# Mutating an antibody Fv against a RidA family protein

The target is a RidA family protein: MRRTVSTDRAPRPVGQYSQAIVAGGFVFVSGQLGIDPDTGELEDGVARQVERALLNVKAILEAAGSSLDRVVKVTAFLASSELYAEFNEAYSRFFGRDPPARSVAFCSLPRGALVEVEAIALARV

The starting Fv, numbered sequentially along each chain: VH: EVQLVESGAEVKKPGSSVKVSCKASGYTDDVYYIHWVRQAPGQGLEWMGGINFYNGLTYYAQKFQGRVTITADESTSTAYMELSSLRSEDTAVYYCAREPPVRSGILDVWGQGTTVTVSS VL: QSALTQPASVSGSLGQSVTISCTGTSSDVGRLFSVSWYQQHPGKAPNLMIYETKRSSGVSNRFSGSKSGNTASLTISGLQAEDEADYYCSSYAGLGRVVFGGGTKLTVL

Backbone model:
Amino acid sequence: MRRTVSTDRAPRPVGQYSQAIVAGGFVFVSGQLGIDPDTGELEDGVARQVERALLNVKAILEAAGSSLDRVVKVTAFLASSELYAEFNEAYSRFFGRDPPARSVAFCSLPRGALVEVEAIALARV
Amino acid sequence: EVQLVESGAEVKKPGSSVKVSCKASGYTDDVYYIHWVRQAPGQGLEWMGGINFYNGLTYYAQKFQGRVTITADESTSTAYMELSSLRSEDTAVYYCAREPPVRSGILDVWGQGTTVTVSS
Amino acid sequence: QSALTQPASVSGSLGQSVTISCTGTSSDVGRLFSVSWYQQHPGKAPNLMIYETKRSSGVSNRFSGSKSGNTASLTISGLQAEDEADYYCSSYAGLGRVVFGGGTKLTVL
Repeated sequence: MRRTVSTDRAPRPVGQYSQAIVAGGFVFVSGQLGIDPDTGELEDGVARQVERALLNVKAILEAAGSSLDRVVKVTAFLASSELYAEFNEAYSRFFGRDPPARSVAFCSLPRGALVEVEAIALARV
Repeated sequence: EVQLVESGAEVKKPGSSVKVSCKASGYTDDVYYIHWVRQAPGQGLEWMGGINFYNGLTYYAQKFQGRVTITADESTSTAYMELSSLRSEDTAVYYCAREPPVRSGILDVWGQGTTVTVSS
Repeated sequence: QSALTQPASVSGSLGQSVTISCTGTSSDVGRLFSVSWYQQHPGKAPNLMIYETKRSSGVSNRFSGSKSGNTASLTISGLQAEDEADYYCSSYAGLGRVVFGGGTKLTVL
């Protein structure tokens, strides 16, 4: 049993994917860039992109009936290792206490983005 | 429109404590930050600390570490700053100010200020 | 920890332009993140004028902000009497911290 999640409070998908899928007691949130959903513009710098990406994840989770405090896993993709310290600082503004499990990888990202964040959260049944 | 309303002026004796409140209204986002900034008579702005309203994390200027405590009550949208072991040099106007999300360090809304006078 | 340096005072005549500088160490200004400018009239709370290089809502286009290297600048053109105030720069110093410059008193002659 699976349910598609959609909200205009986060950037629209630009390809063949959903913002999130609810299945098996979890919410699987697609990778979010630091794009402002109202303007379609990428935020300036990795710290702002991290905050915006996590706000986009938050909006998608809320549309699924979940929340950031129900996140159990985060995967972050950074454009280079030099961004890691700034990423951690901005990330901690959302996950400072009792944080979810986390993986970080370094890779090329679309649109010149510096960070992309995906999340898995507990669903509400 | 977002407003920050602070508690009224206080007159305190040296060695006592003061607790200033800052109530936010007109703002519907639950992700924002409240900072405390003071200004002694004839002096500049001095950052004291802040609180992340979403997760409760606090940050303090080293100068005030151990004397200042910042808290929040999410149910009333109110932040508090308590300064202990007051001295005459703590006489100042104490402002709260809001930082919206994605605008790190930008203080876009200010309270009216709370005058705290410390005198013997 | 580093501080932001502003001139203590600047002055200008009505209708002229003035520029107020804000200089940090290379570690602060080289990472300049969220530099902002505040105007404060006597007895009033500070008011956000410029964040980064953008004007806050309702702020006259006579106010502009710029940044180059280790220095941020606030420029006020077409000086008016009501521009006489104290001006503070700030930047984000990481880990939730905000740093203010010492302030600049603008006198309109």

All structures and effects here are computational predictions, not measurements, and real binding may differ.

## Trial 1: VH N55S and VL F33Y

VH N55 hydrogen-bonds to the backbone of target R93, and VL F33 rests against target A47 and R48. With both mutations, predicted affinity falls sharply, so the starting design remains the baseline. No reliable binding mode emerges. Serine may be too short for the hydrogen bond, but the two effects cannot be separated.

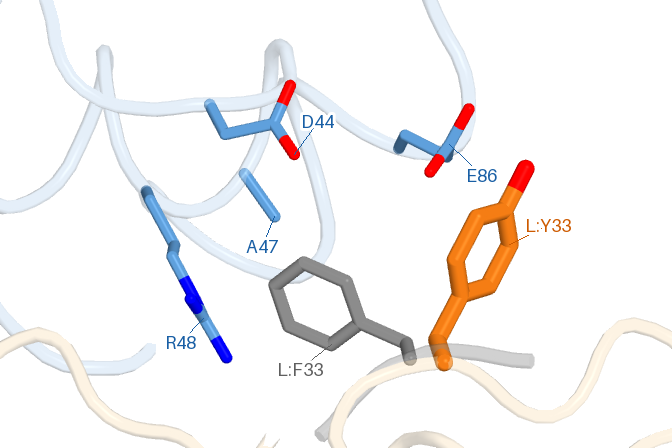
VL F33Y overlaid on the earlier pose, with the old side chain gray, the new one orange, and target D44, A47, R48 and E86 blue. Throughout, dashed lines are the polar contacts of just the one model drawn; the description keeps to bonds found in a majority of the models.

## Trial 2: VL F33R

The same CDR-L1 phenylalanine, lying against target A47 and R48, now becomes arginine. The result is a large predicted affinity gain and a new baseline. The Fv shifts on the target, and VL R33 forms a salt bridge with target E89. That charge pair probably anchors the loop better than the ring did.

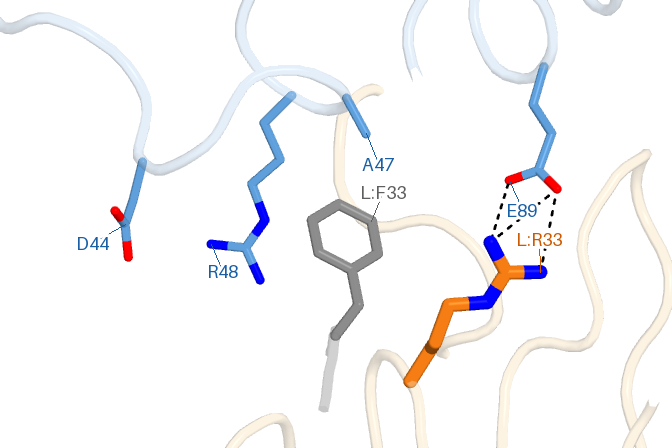
VL F33R with target D44, A47, R48 and E89.

## Trial 3: VH V31M

VH V31, in CDR-H1, contacts target L55 and K58. The methionine variant is expected to bind about as readily as the baseline and is not kept. It retains target L55 but exchanges K58 for F94, apparently an even trade.

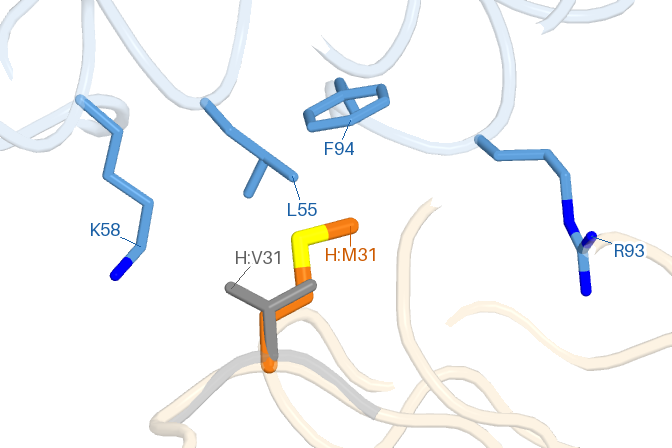
VH V31M with target L55, K58, R93 and F94.

## Trial 4: VL G96Q

VL G96, in CDR-L3, only grazes target R93. Set against the baseline, the variant shows inferior predicted binding. Glutamine leans on target R93, and the VL L95 backbone gains a hydrogen bond to target E89. However, VL Y92 loses its hydrogen bond to target R93, and VH L57 leaves target G96. The added bulk may displace more useful contacts.

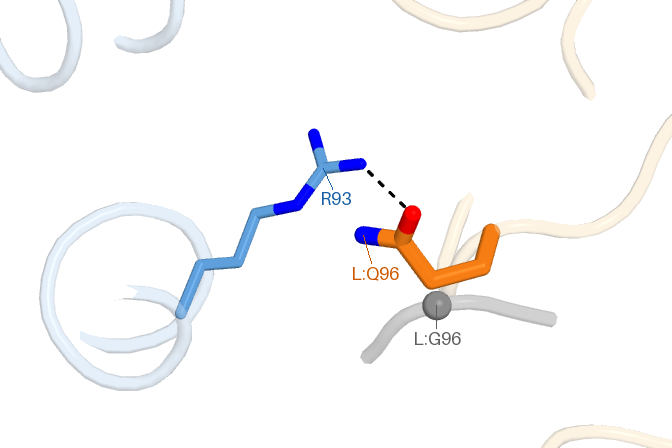
VL G96Q beside target R93.

## Trial 5: VH G56D

VH G56, in CDR-H2, has no consistent target contact. In this model, aspartate leaves binding about the same, and the baseline stands. The new side chain finds no steady partner either, which probably explains the tolerance.

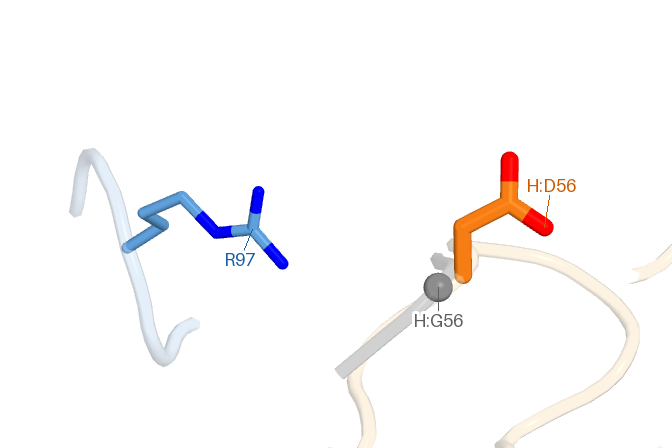
VH G56D with target R97.

## Trial 6: VH V31M and VH I106L

VH V31 touches target L55 and K58, while VH I106, in CDR-H3, makes no lasting target contact. With both mutations in place, the Fv is predicted to outperform the baseline, and both carry forward.

VH M31 now spans target L55, K58 and F94, and VH P101 gains contact with target L55. Since V31M alone is neutral, I106L appears to matter, by itself or together with it. It may adjust CDR-H3 indirectly, as the leucine also stays off the target.

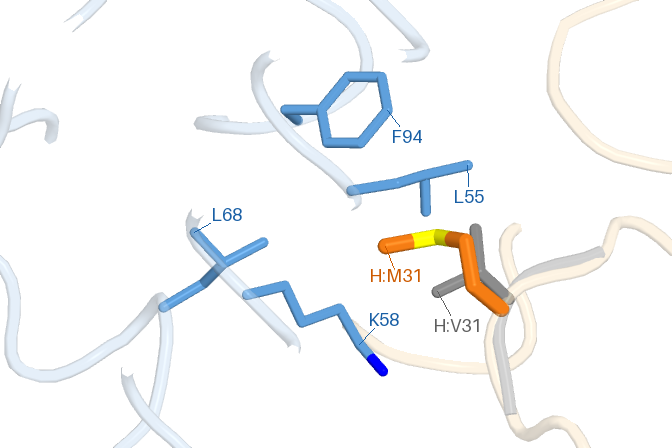
VH V31M with target L55, K58, L68 and F94.

## Trial 7: VH L57Q and VH R103N

VH L57, in CDR-H2, covers target G96. VH R103, in CDR-H3, forms a salt bridge with target E43, despite lying near the positive target R48. Predicted affinity drops steeply with this pair, and the Fv cannot be placed reliably. Losing the nonpolar contact, the salt bridge or both could be responsible.

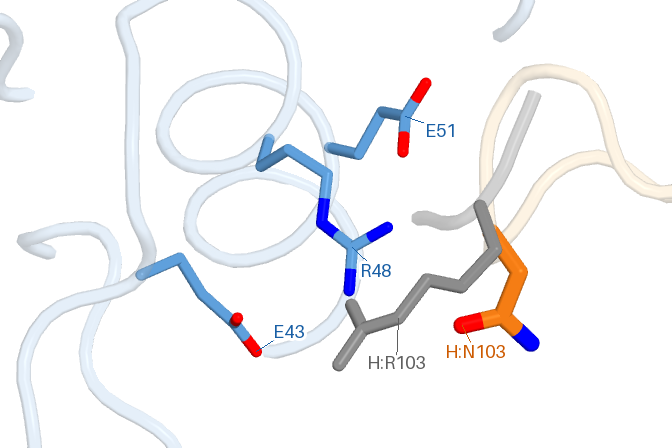
VH R103N with target E43, R48 and E51.

## Trial 8: VL Y51G

The framework residue VL Y51 brushes target R48. Cutting it back to glycine gives a predicted affinity loss. That contact disappears, as do the VH V102 packing against target E51 and the VL Y92 hydrogen bond to target R93, although VH L57 gains contact with that arginine. The ring may support the neighboring loops.

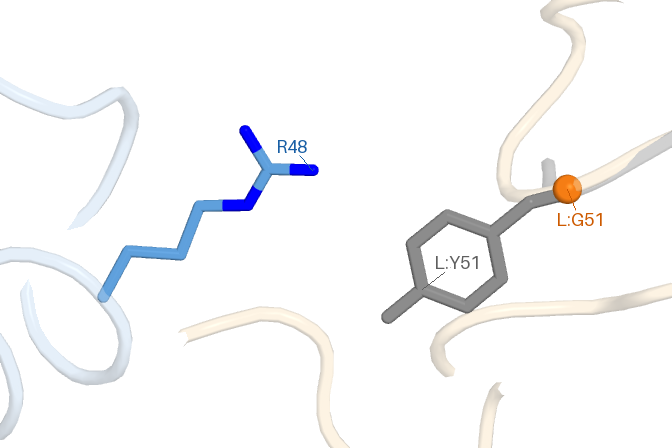
VL Y51G with target R48.

## Trial 9: VH V102D and VL L95S

VH V102, in CDR-H3, nestles among target E43, R48, E51 and R52, with its backbone hydrogen-bonded to that E51. VL L95, in CDR-L3, touches target E89. The variant is expected to bind far less readily than the baseline, and its placement is uncertain. Aspartate could be repelled by the two nearby target glutamates, but the lost leucine may also contribute.

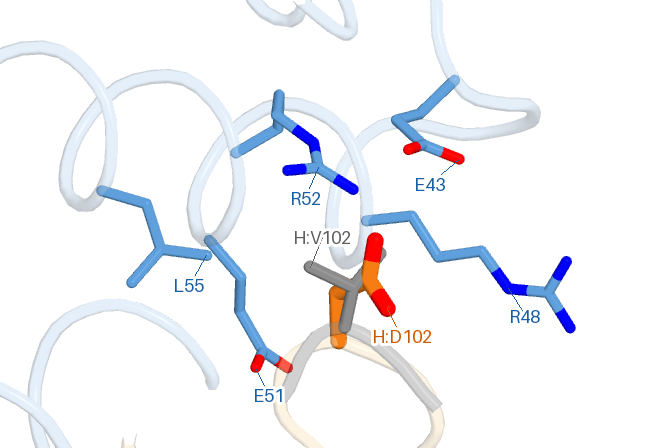
VH V102D overlaid on the earlier pose, with target E43, R48, E51, R52 and L55.

## Trial 10: VH E99R

VH E99, in CDR-H3, forms a salt bridge with target R93. Compared with the baseline, the arginine variant has far inferior predicted binding, with no dependable pose. The likely cause is that reversing the charge turns attraction into repulsion.

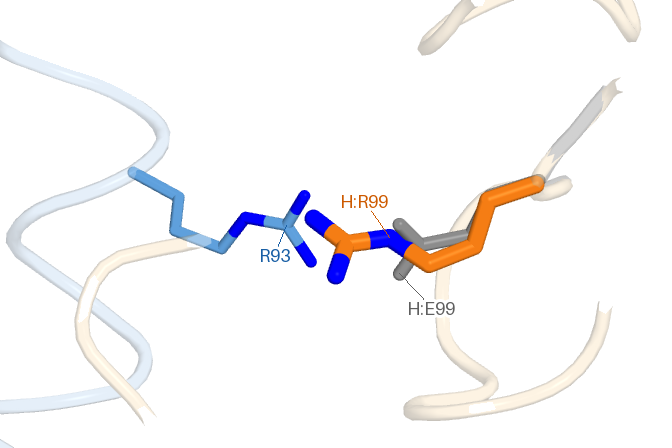
VH E99R overlaid on the earlier pose, with target R93.

## Trial 11: VL G94L and VL G96S

In CDR-L3, VL G94 lightly touches target E89, and VL G96 skims target R93. In this model, the pair leaves the Fv much worse at binding. There is no trustworthy structure to inspect, but the loop may need glycine's small size or backbone freedom at one or both positions.

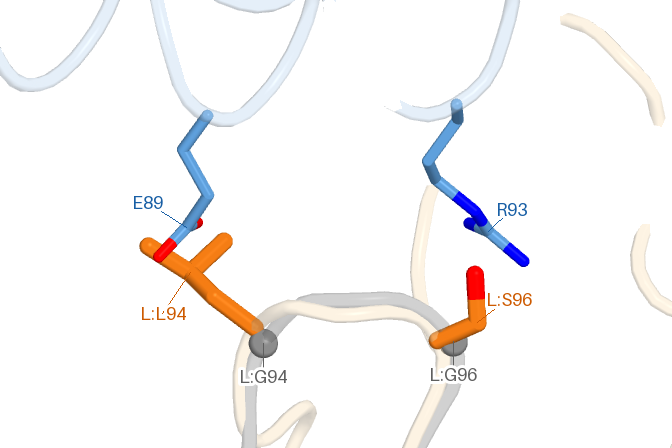
VL G94L and G96S overlaid on the earlier pose, with target E89 and R93.

## Trial 12: VL R33G

VL R33 supplies the salt bridge to target E89. With glycine in its place, the Fv is predicted to underperform the baseline by a wide margin. The bridge vanishes, VL Y92 switches from target R93 to E89, and VH M31 loses target L55. New packing between VL Y51 and target R48 apparently cannot compensate. As in trial 2, the charge pair seems important.

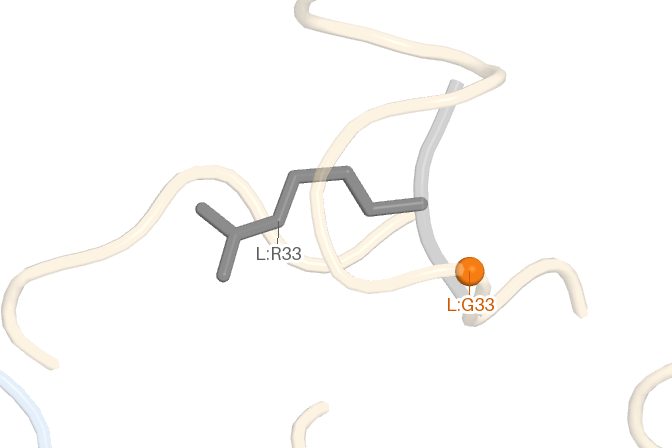
VL R33G, with the previous Fv overlaid on the new pose.

## Trial 13: VH V102T

VH V102 fits between target E43, R48, E51 and R52. On mutation to threonine, predicted affinity falls sharply, and no clear binding mode remains. Threonine is nearly the same shape, with a hydroxyl replacing a methyl. This suggests that the site needs a nonpolar group against the carbon stems of those charged side chains.

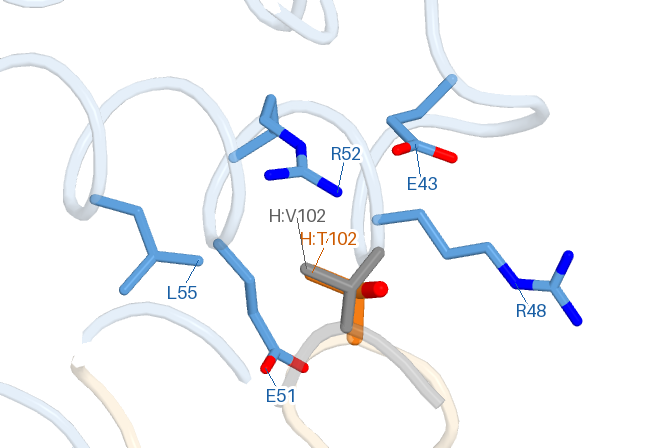
VH V102T overlaid on the earlier pose, with target E43, R48, E51, R52 and L55.

## Trial 14: VH Y33W

VH Y33, in CDR-H1, lies against target R93. Tryptophan brings a predicted affinity gain and joins the baseline. It contacts the same arginine, perhaps covering it better with its broader ring. VH N55 also gains a hydrogen bond to the backbone of target F94 and takes over from VH L57 against target G96, so some benefit may be indirect.

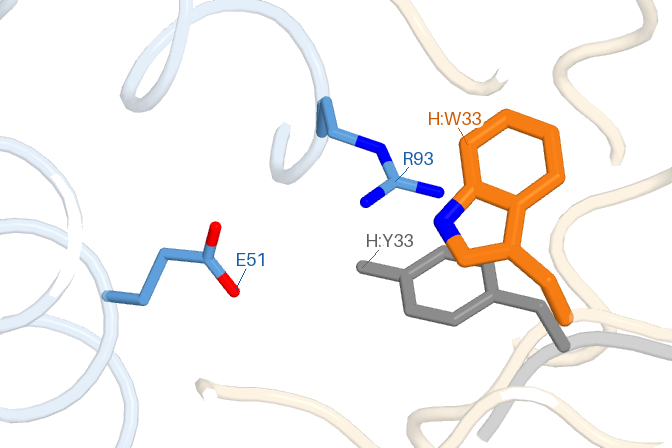
VH Y33W with target E51 and R93.

## Trial 15: VH N55S

VH N55, in CDR-H2, now hydrogen-bonds to the backbone of target R93 and F94 and rests on target G96. The serine variant is expected to bind much less readily than the baseline.

Serine only grazes target F95, G96 and R97. VH D29 loses its salt bridge to target K58 and VH Y54 leaves target L68, although the VL L95 backbone gains a hydrogen bond to target E89. Asparagine's longer reach and amide group probably hold this loop against the target.

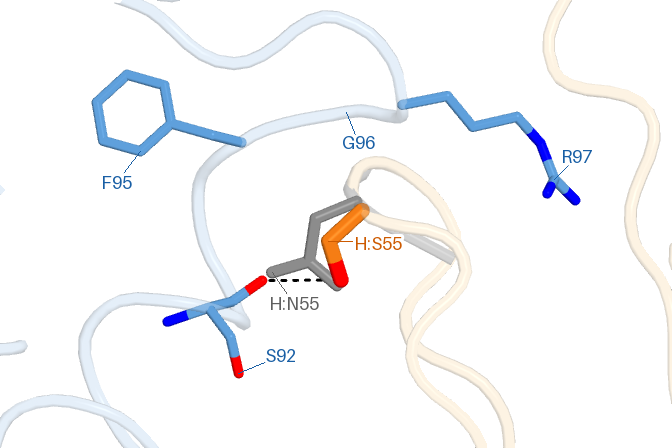
VH N55S, with the previous Fv overlaid on the new pose, near target S92, F95, G96 and R97.

## Trial 16: VH L57D

VH L57 now makes only glancing contact with target S92, R93 and F95. Against the baseline, the aspartate variant's predicted binding is far inferior. It sits loosely by target S92, G96 and R97. VH N55 loses its hold on target F94 and G96, and the VH D29 bridge to target K58 breaks. Leucine may help position CDR-H2, which would also fit trial 7.

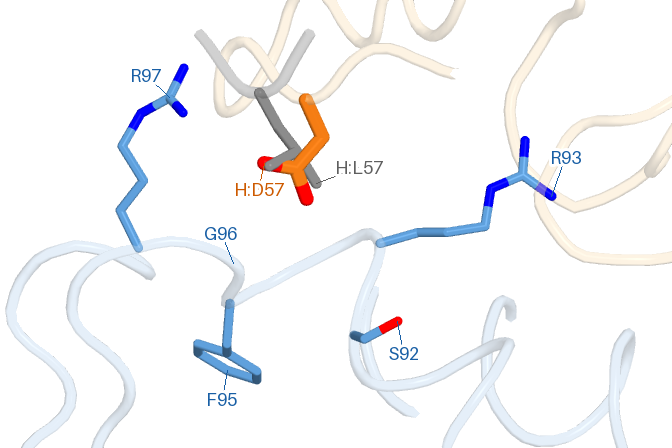
VH L57D with target S92, R93, F95, G96 and R97.

## Trial 17: VH M31L

VH M31 lies across target L55, K58 and F94. In this model, leucine leaves the Fv much worse at binding. It makes no stable target contact, and VH D29 and D30 both lose their bridges to target K58. Instead, VH Y32 meets target E51 and F94, and VH Y54 also reaches target F94. Since valine is tolerated here, the problem is probably leucine's particular shape.

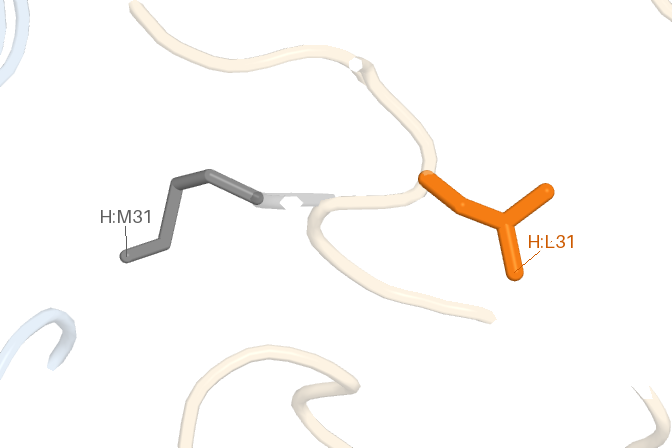
VH M31L, with the previous Fv overlaid on the new pose.

## What the predictions favor

The best design is the trial 14 variant, carrying VH V31M, Y33W and I106L with VL F33R. It is predicted to bind far better than the starting Fv, and its interface is modelled with confidence.

Its sequence: VH: EVQLVESGAEVKKPGSSVKVSCKASGYTDDMYWIHWVRQAPGQGLEWMGGINFYNGLTYYAQKFQGRVTITADESTSTAYMELSSLRSEDTAVYYCAREPPVRSGLLDVWGQGTTVTVSS VL: QSALTQPASVSGSLGQSVTISCTGTSSDVGRLRSVSWYQQHPGKAPNLMIYETKRSSGVSNRFSGSKSGNTASLTISGLQAEDEADYYCSSYAGLGRVVFGGGTKLTVL

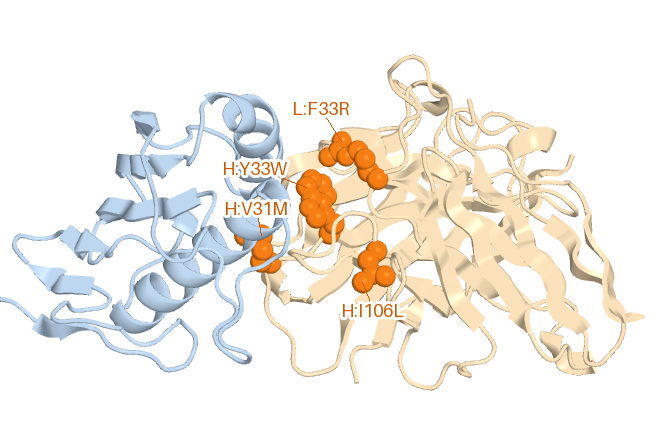
The final complex, with the target pale blue, the Fv pale orange and the side chains that differ from the start as orange spheres.

The predictions favor complementary charges, most clearly arginine at VL 33 for target E89 and glutamate at VH 99 for target R93. Further bridges, not tested individually, link VH D29 and D30 to target K58, VH R103 to target E43, and VL E52 to target R48.

They also favor closely fitting side chains: tryptophan at VH 33 against target R93, asparagine at VH 55 for the adjacent target backbone, and valine at VH 102 between target R48 and E51. Methionine at VH 31, paired with leucine at VH 106, suits the patch around target L55 and F94.

The changes to avoid are a polar residue at VH 102, charge reversal at VH 99, glycine at VL 33, and the seemingly mild VH N55S and M31L. Light contact does not make a position free to change: the predictions favor keeping VH L57, VL Y51 and the CDR-L3 glycines, whereas VH 56 tolerates aspartate without benefit.